Reading a Minibinder Interface on an Aureitalea marina RNA-Binding Protein

The target is an RNA-binding protein from Aureitalea marina, and the binder is a minibinder of 90 residues.

Target sequence: MAKRKRSEQSMGDALNEILGKGPLSRGLDKVRVAEAWNAVMGPAIEKYTDRIYLENQTLYVSLSSSVLREELSYGREKIVRLLNEQLEKELVKELVLR

Starting binder sequence: SASEELRERLKAFKADLKASAERFAGENPRKAKAFAALEKLVSELEKLFRLDPEELAEYQDALDKLEQVYDHIADGDNERLIDQVIKAAQ

In silico complex, binder last:
């Protein structure tokens, strides 16, 4: 009983280290946020997205269309909310459009 | 090279996870869902490794751990781990 419970706990701890605490966790968050951007914004906006990266809870998105950049700037707070809803956690606090 | 070996190891594990998800789809849908979730996690690690390959030992350690998680789920005796894996890939 004790050995089996420790093994189950150890596997749960291993998952948490990979996803939330370990050295790769921030990198995985960046991959997941980029995927969330594409899912939330759709293929039309994905087409104009040149670069996307997350740093210190600020999501930086480079757009190849200045018109799109301006249009999206009016909805930055809504986009942040939709991204965090898609991710089911608060990874993004601010959106910077470049 | 060690980087090429890791890429092959990731690819092979993804294939095993896909096969296991398919094998259990009719017999144990929850276990199949867990294998699909692990495949998604391995795919995310593969994408990250392509973007940032520098810390090879960290990827090897993560993959070792995910393989151990796979083995425990394959034995069919850990419903809580299955639930954790499914949630982790959302």
């Amino acid at each position: 009983m004790a050995k089996r419970k420790r093994s189950e706990q150890s596997m749960g701890d291993a998952l948490n280290e990979i996803l939330g605490k370990g050295p790769l966790s921030r990198g995985l968050d960046k991959v997941r946020v980029a995927e969330a951007w594409n899912a939330v914004m759709g293929p039309a906006i994905e087409k104009y997205t040149d670069r996307i990266y997350l740093e210190n809870q600020t999501l930086y998105v480079s757009l190849s269309s200045s018109v799109l950049r301006e249009e999206l700037s009016y909805g930055r707070e809504k986009i942040v909310r939709l991204l965090n809803e898609q991710l089911e956690k608060e990874l993004v606090k601010e959106l910077v459009l470049r | 090279s060690a980087s090429e070996e890791l890429r092959e190891r990731l690819k092979a594990f993804k294939a095993d996870l896909k096969a296991s998800a398919e094998r259990f789809a009719g017999e144990n849908p929850r276990k199949a869902k867990a294998f699909a979730a692990l495949e998604k996690l391995v795919s995310e690690l593969e994408k990250l490794f392509r973007l940032d390959p520098e810390e090879l030992a960290e990827y090897q350690d993560a993959l070792d751990k995910l393989e151990q998680v796979y083995d425990h789920i394959a034995d069919g005796d850990n419903e809580r781990l299955i639930d954790q894996v499914i949630k982790a890939a959302q």

The structures and the effects on binding described here are all computed, and none has been tested in an experiment.

Round 1. The edit is Leu41Glu/Glu44Val, on the binder's second helix. In the parent, Leu41 packs on the target's Leu19, while Glu44 forms a salt bridge with the target's Arg32, despite sitting near the like-charged Glu35. Predicted binding is far weaker, and the parent stays. The model finds no reliable placement for the variant, so there are no new contacts to read. A likely reason is that the pair puts a charge where a greasy contact was and removes the charge that paired with Arg32. The two effects cannot be separated.

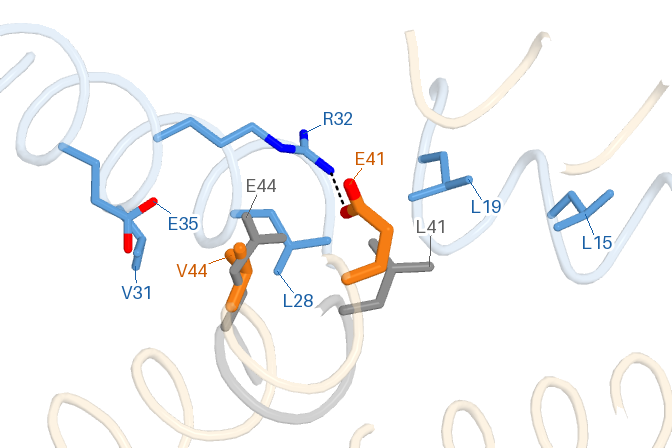
Close-up of Leu41Glu/Glu44Val, with the old side chains in gray, the new ones in orange and target residues including Leu19, Arg32 and Glu35 in blue. Dashes in these pictures mark polar contacts in a single prediction; some don't hold up in repeat predictions, and the text doesn't count them.

Round 2. Leu45Val/Lys47Arg changes the same helix. Leu45 packs on the target's Leu28; Lys47 lies against Val31 and pairs with the acidic Glu35. With both replacements, predicted binding is much weaker, and the parent is kept. Again the binder has no dependable modelled position. Arginine keeps the positive charge, so loss of charge is not the explanation. The smaller valine may fill the space beside Leu28 less well, but the paired test cannot confirm that.

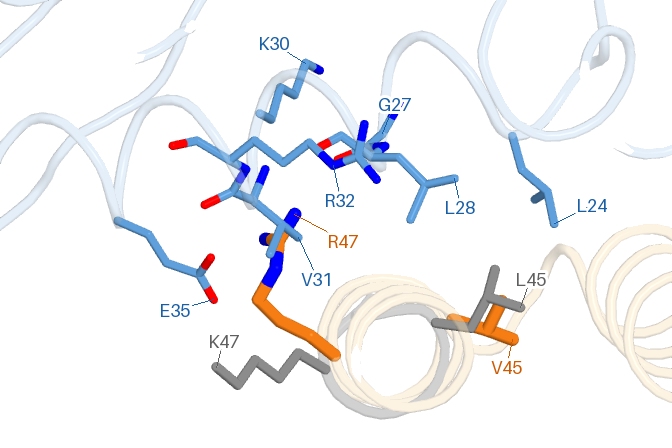
Close-up of Leu45Val/Lys47Arg, laid onto the earlier design's pose, with target residues including Leu28, Val31 and Glu35.

Round 3. Lys65Ser is a single replacement on the third helix. The parent's lysine packs on the target's Ala14 and makes a salt bridge with Glu17. The change leaves predicted binding far weaker, so Lys65 remains. The variant's placement is too uncertain to show what Ser65 touches. Serine is short and uncharged, so it probably can neither cover Ala14 as lysine does nor replace the charge pairing.

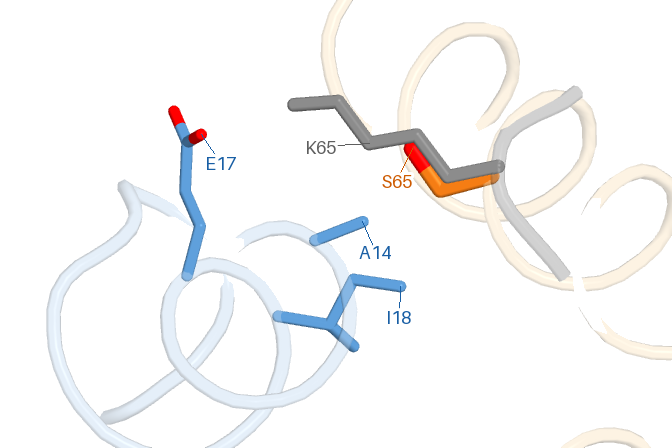
Close-up of Lys65Ser, laid onto the earlier design's pose, with the target's Ala14, Glu17 and Ile18.

Round 4. Ala62Pro falls one helical turn earlier, where the parent's small alanine packs on the target's Ile18. Predicted binding is weaker, a plain loss though not among the most severe, and alanine stays. No trustworthy set of contacts emerges for Pro62. Proline lacks the backbone hydrogen that helices normally use in hydrogen bonding, so the likeliest trouble is a disturbed helix rather than a poor match with Ile18.

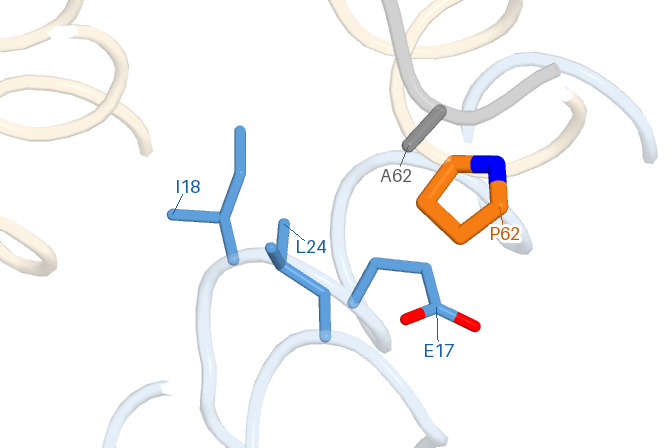
Close-up of Ala62Pro, with the target's Glu17, Ile18 and Leu24.

Round 5. His72Tyr lies farther along the third helix. The parent's histidine hydrogen-bonds to the target's Ser7 and packs on Met11. With tyrosine, predicted binding is stronger, and the variant becomes the new parent. Tyr72 packs on Ser7, Glu8 and Met11, and its side chain hydrogen-bonds to the backbone of Glu8. Nearby, the binder's Leu81 also gains contact with Glu8. Tyrosine's larger ring, which still carries a polar group, plausibly accounts for the gain in this parent.

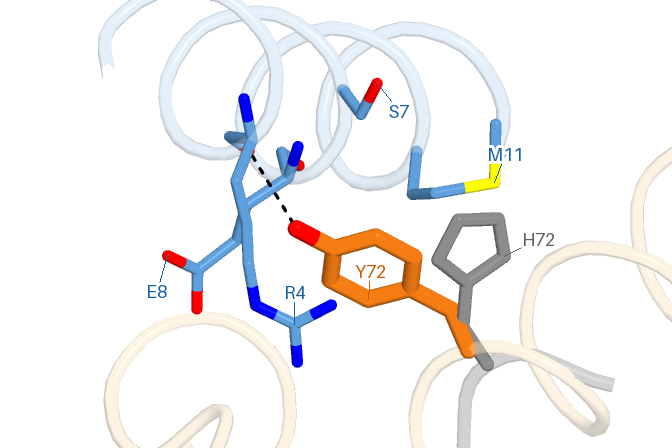
Close-up of His72Tyr, with the target's Arg4, Ser7, Glu8 and Met11.

Round 6. Tyr72Met revisits that position. The parent's tyrosine covers Ser7, Glu8 and Met11 on the target and hydrogen-bonds through its side chain to the backbone of Glu8. Predicted binding falls far below the parent's, and Tyr72 is retained. The modelled complex loses its definite arrangement. Methionine is flexible and hydrophobic but cannot supply tyrosine's hydroxyl group, so the loss of polarity is a reasonable suspect.

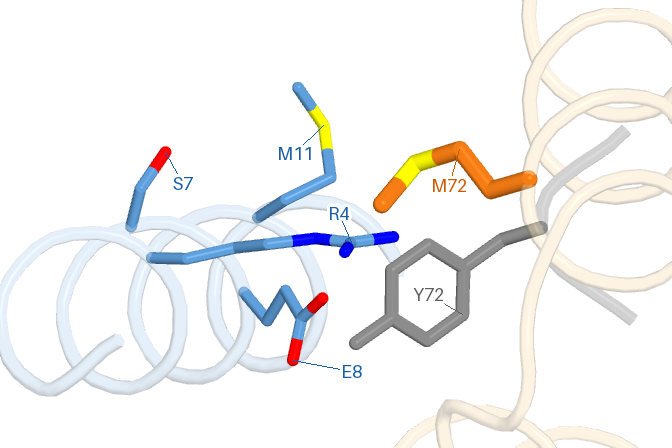
Close-up of Tyr72Met, with the target's Arg4, Ser7, Glu8 and Met11.

Round 7. Glu55Met/Lys65Leu joins a loop change to one on the third helix. Glu55 has no steady contact with the target; Lys65 packs on Ala14 and Ile18 and pairs with Glu17. Together the replacements give stronger predicted binding, and both are carried forward. Met55 now packs on the target's Pro23 and Leu24, while Leu65 packs on Met11, Ala14, Leu15 and Ile18. Added hydrophobic contact probably outweighs the lost salt bridge, though neither replacement can claim the gain alone.

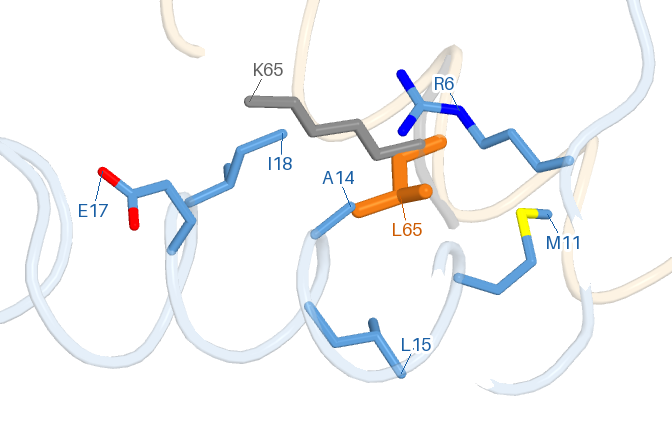
Close-up of Lys65Leu, with target residues including Met11, Ala14, Leu15, Glu17 and Ile18.

Round 8. Tyr72Ser/Arg80Ile pairs the third helix with the fourth. In the current parent, Tyr72 packs on the target's Met11 and its side chain hydrogen-bonds to the backbone of Arg6; Arg80 only grazes Glu8 and Gln9. Predicted binding is essentially unchanged, and neither replacement is kept. Ser72 still touches Met11 but lacks the hydrogen bond, and Ile80 has no lasting contact. The contacts do not explain why so little is lost, and one change may be masking the other.

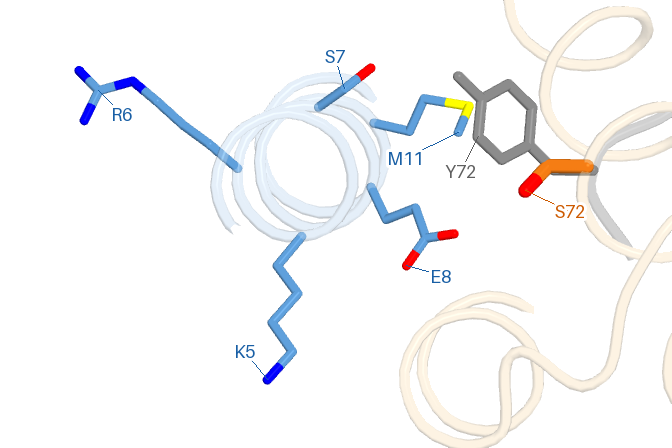
Close-up of Tyr72Ser, with target residues including Arg6, Ser7, Glu8 and Met11.

Round 9. Glu46Gln/Gln68Glu removes one acidic side chain and adds another. Glu46, on the second helix, has no steady target contact, and Gln68, on the third, lightly meets Arg6 and Met11. The pair leaves predicted binding about level, so the parent continues unchanged. Gln46 remains uninvolved. Glu68 packs on the target's Lys5, Arg6 and Met11, and forms a salt bridge with Arg6. Opposite charges suit each other here, yet the added contact brings no clear predicted benefit.

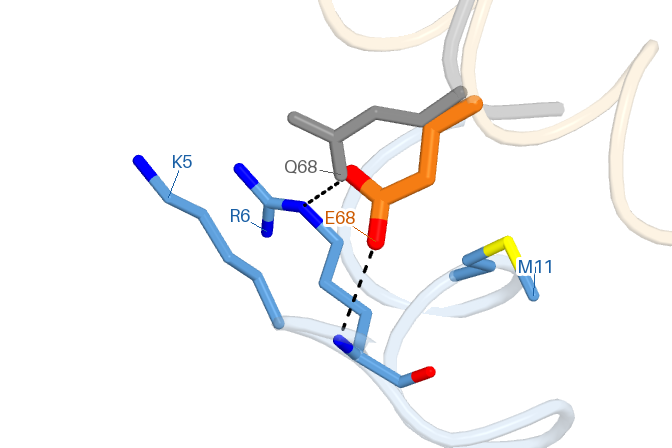
Close-up of Gln68Glu, with the target's Lys5, Arg6 and Met11.

Round 10. Asn78His is a single replacement in the loop before the fourth helix, where asparagine packs on the target's Glu8. Predicted binding barely moves, and Asn78 stays in the parent. His78 keeps the packing and adds a hydrogen bond to Glu8. Both side chains are polar and can sit beside an acidic residue, which may be why the model hardly distinguishes them.

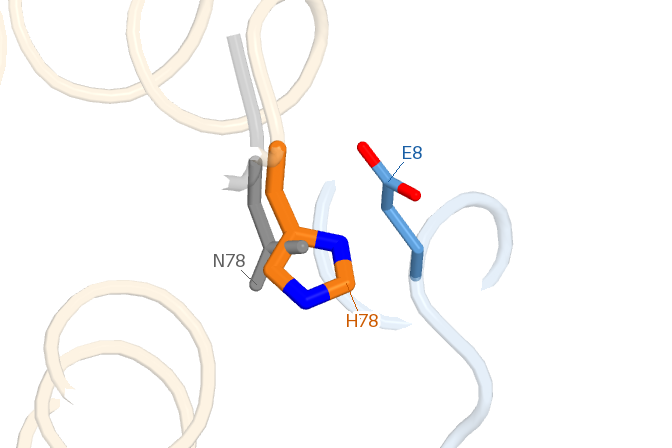
Close-up of Asn78His, with the target's Glu8.

Round 11. Ala62Glu/Tyr72Trp changes two places on the third helix. Ala62 lightly touches the target's Ile18, Leu19 and Leu24, while Tyr72 packs on Met11 and hydrogen-bonds to the backbone of Arg6. Predicted binding is far weaker, and the parent is retained. This variant does have a clear pose: Glu62 lies against Ile18 and Leu24, and Trp72 spreads over Arg4, Ser7, Glu8 and Met11 without the former hydrogen bond. A charge against hydrophobic residues is one likely cost, but the test does not isolate it.

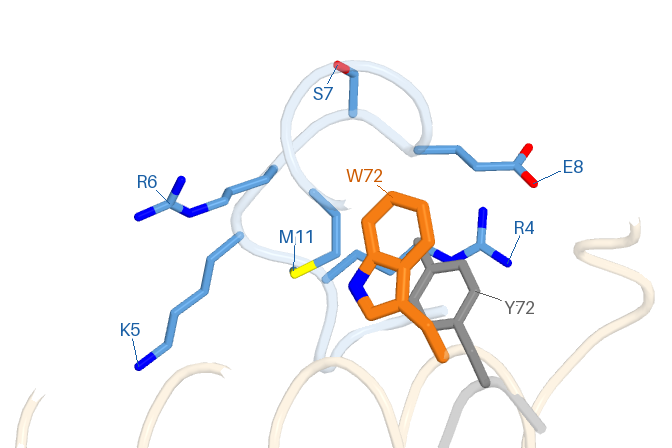
Close-up of Tyr72Trp, with target residues including Arg4, Arg6, Ser7, Glu8 and Met11.

Round 12. Leu81Asp is on the fourth helix. The parent's leucine packs on the target's Glu8 and Met11, and its backbone hydrogen-bonds to Glu8. Predicted binding is about the same, and leucine stays. Asp81 loses the Met11 contact and places its negative charge near Glu8, which would normally be unfavorable. Elsewhere, the binder's Leu41 and Leu45 gain packing on Leu28. That shift might compensate, but the contacts give no firm explanation.

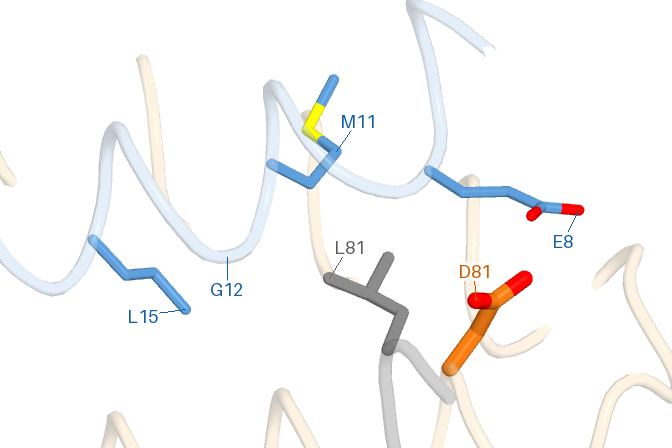
Close-up of Leu81Asp, with the target's Glu8, Met11, Gly12 and Leu15.

Round 13. Tyr72Arg tests position 72 alone. As before, the parent's tyrosine packs on the target's Met11 and its side chain hydrogen-bonds to the backbone of Arg6. The model sees little difference in predicted binding, so tyrosine is kept. Arg72 preserves both interactions, also packs on Glu8 and forms a salt bridge with it. The opposite charge probably helps arginine fit here in place of the aromatic ring.

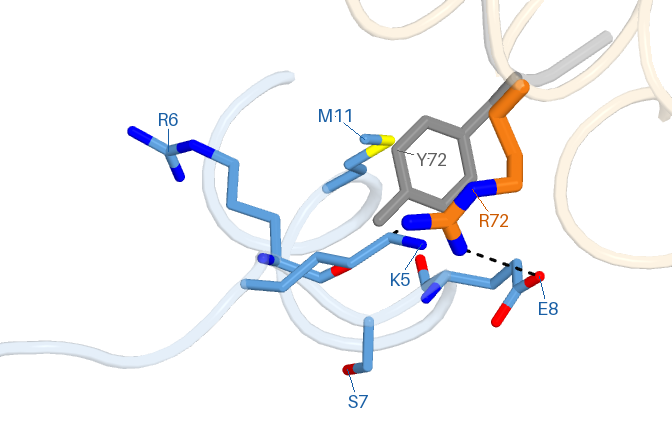
Close-up of Tyr72Arg, with target residues including Arg6, Glu8 and Met11.

Round 14. Glu44Asp/Glu58Gln affects the second and third helices. Glu44 packs on the target's Val31 and Arg32 and forms a salt bridge with Arg32; Glu58 packs on Pro23 and Leu24. Predicted binding holds roughly steady, and the parent is not replaced. Asp44 loses the packing but keeps the salt bridge, while Gln58 still packs on Leu24. Retaining the negative charge opposite Arg32 may be what makes the shorter side chain acceptable.

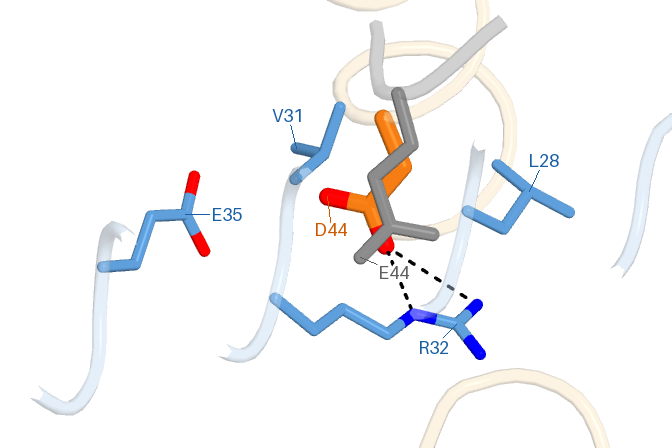
Close-up of Glu44Asp, with the target's Leu28, Val31, Arg32 and Glu35.

Round 15. Leu48Gln/Val69Trp alters hydrophobic residues on the second and third helices. Leu48 packs on the target's Gly27 and Leu28, and Val69 packs on Met11. Predicted binding drops severely, and both original residues remain. The model cannot place the variant with assurance. Glutamine is polar where leucine made a hydrophobic contact, and tryptophan is much bulkier than valine. Either could be responsible.

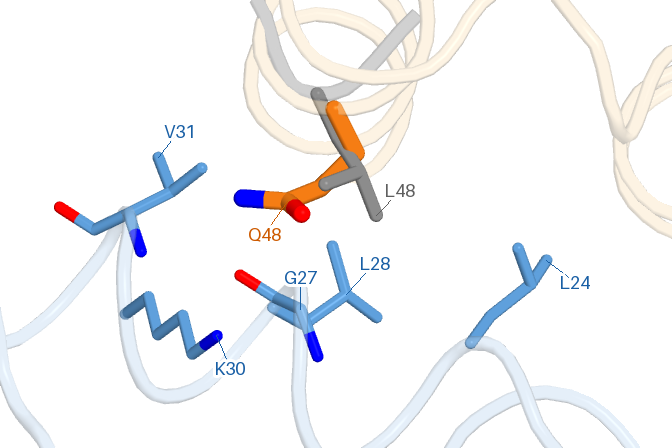
Close-up of Leu48Gln, laid onto the earlier design's pose, with target residues including Leu24, Gly27, Leu28 and Val31.

Round 16. Leu41Tyr/Tyr59Arg also spans the second and third helices. Leu41 packs on the target's Leu19, and Tyr59 on Leu24. The combined change makes predicted binding far weaker, so neither replacement enters the parent. No stable picture of the new contacts is available. Arginine brings a positive charge to a spot beside a hydrophobic leucine, a plausible problem, but the larger Tyr41 could also contribute.

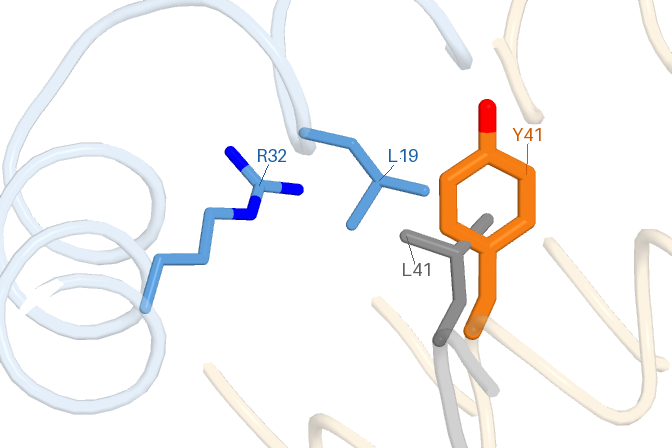
Close-up of Leu41Tyr, with the target's Leu19 and Arg32.

Round 17. Asn78Ala/Ala88Leu changes the loop before the fourth helix and a site near that helix's end. Asn78 packs on the target's Glu8; Ala88 makes a backbone hydrogen bond to Arg32. Predicted binding is stronger, and both replacements join the parent. Ala78 hardly meets Glu8, while Leu88 keeps the backbone hydrogen bond and adds packing on Leu15. Leucine's larger hydrophobic side chain is the more visible source of new contact, although the pair does not prove that it drives the gain.

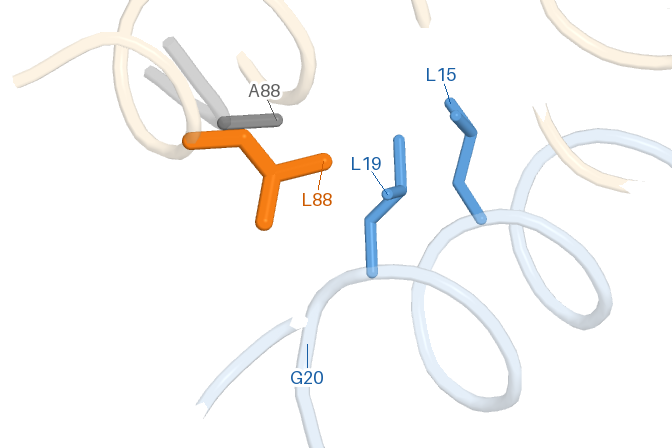
Close-up of Ala88Leu, with the target's Leu15, Leu19 and Gly20.

Round 18. Asp61Lys reverses a charge on the third helix, where aspartate makes only slight contact with the target's Ile18. Predicted binding is nearly identical, and Asp61 stays. Lys61 packs on Ile18, and the binder's Glu44 gains contact with Val31. The carbon chain of lysine can lie against a hydrophobic residue, but here the extra contact earns no clear predicted advantage.

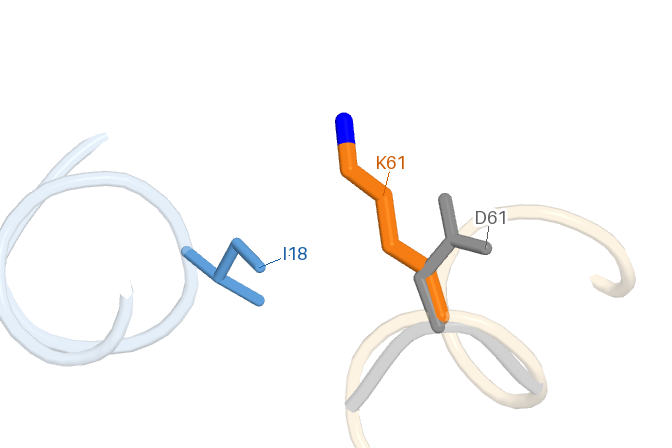
Close-up of Asp61Lys, with the target's Ile18.

Round 19. Leu48Asp/Gln90Leu combines a second-helix change with one at the binder's final residue. Leu48 packs on the target's Gly27 and Val31; Gln90 brushes Arg32, Glu88 and Lys89. Predicted binding is far weaker, and the parent stands. Asp48 still lies against Gly27 and Val31, and Leu90 makes a backbone hydrogen bond to Arg32. A negative charge in leucine's hydrophobic setting is a likely penalty, though the change at position 90 leaves some doubt.

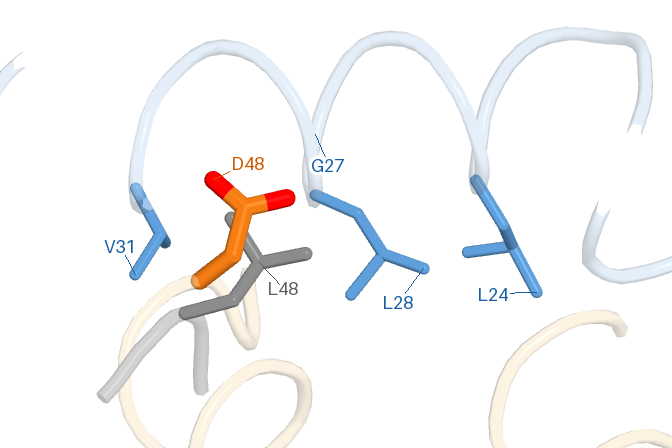
Close-up of Leu48Asp, with the target's Leu24, Gly27, Leu28 and Val31.

The overall best is therefore the design from round 17, which carries His72Tyr, Glu55Met, Lys65Leu, Asn78Ala and Ala88Leu. Its predicted binding is far stronger than the starting design's.

Final binder sequence: SASEELRERLKAFKADLKASAERFAGENPRKAKAFAALEKLVSELEKLFRLDPEMLAEYQDALDLLEQVYDYIADGDAERLIDQVIKLAQ

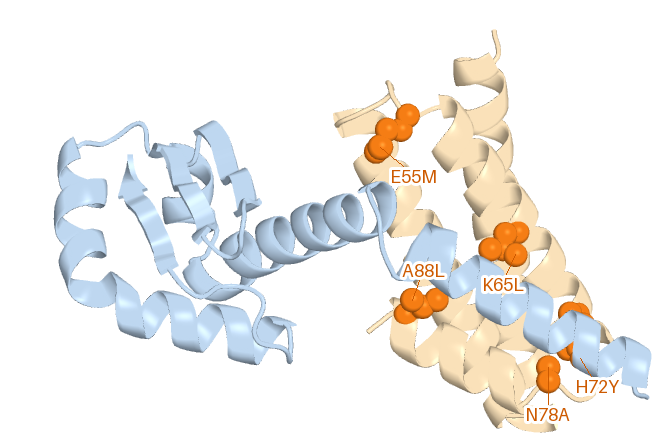
The whole final complex, with the target in pale blue, the binder in pale orange and the side chains that differ from the start as orange spheres.

What does this target want from a binder? The predictions favor a hydrophobic center with well-placed charges beside it. On the second helix, leucines at 41, 45 and 48 meet the target's Leu19, Leu28, Gly27 and Val31 in the designs that hold up. Polar or acidic replacements at 48 fare badly in both pairs tried, and changes at 41 do too, although their partners share the blame. Valine at 45 is also suspect, with less certainty.

Beside these leucines, an acidic residue at 44 suits Arg32, and aspartate appears able to stand in for glutamate. Lys47 pairs with Glu35; arginine there was tried only alongside Leu45Val, so its own effect is unknown.

On the third helix, the predictions favor a small residue at 62, with proline a clear thing to avoid. They also favor a long side chain at 65: serine alone does badly, while leucine belongs to a winning pair and packs among Met11, Ala14, Leu15 and Ile18. Tyr59 and Val69 fit against Leu24 and Met11, and are best left alone until their replacements are tested singly.

Position 72 suits a side chain with some polar character. Tyrosine improves on histidine, and arginine roughly matches tyrosine; serine does so only in a pair. Methionine is a poor choice in the parent where it was tried. Around Glu8, positions 78 and 81 look forgiving. At the edges, Met55 and Leu88 offer useful hydrophobic contact with Pro23 and Leu15, but each arrived with a partner, so its separate value remains open. Extra contacts alone are a weak guide: several replacements gain them without any predicted improvement.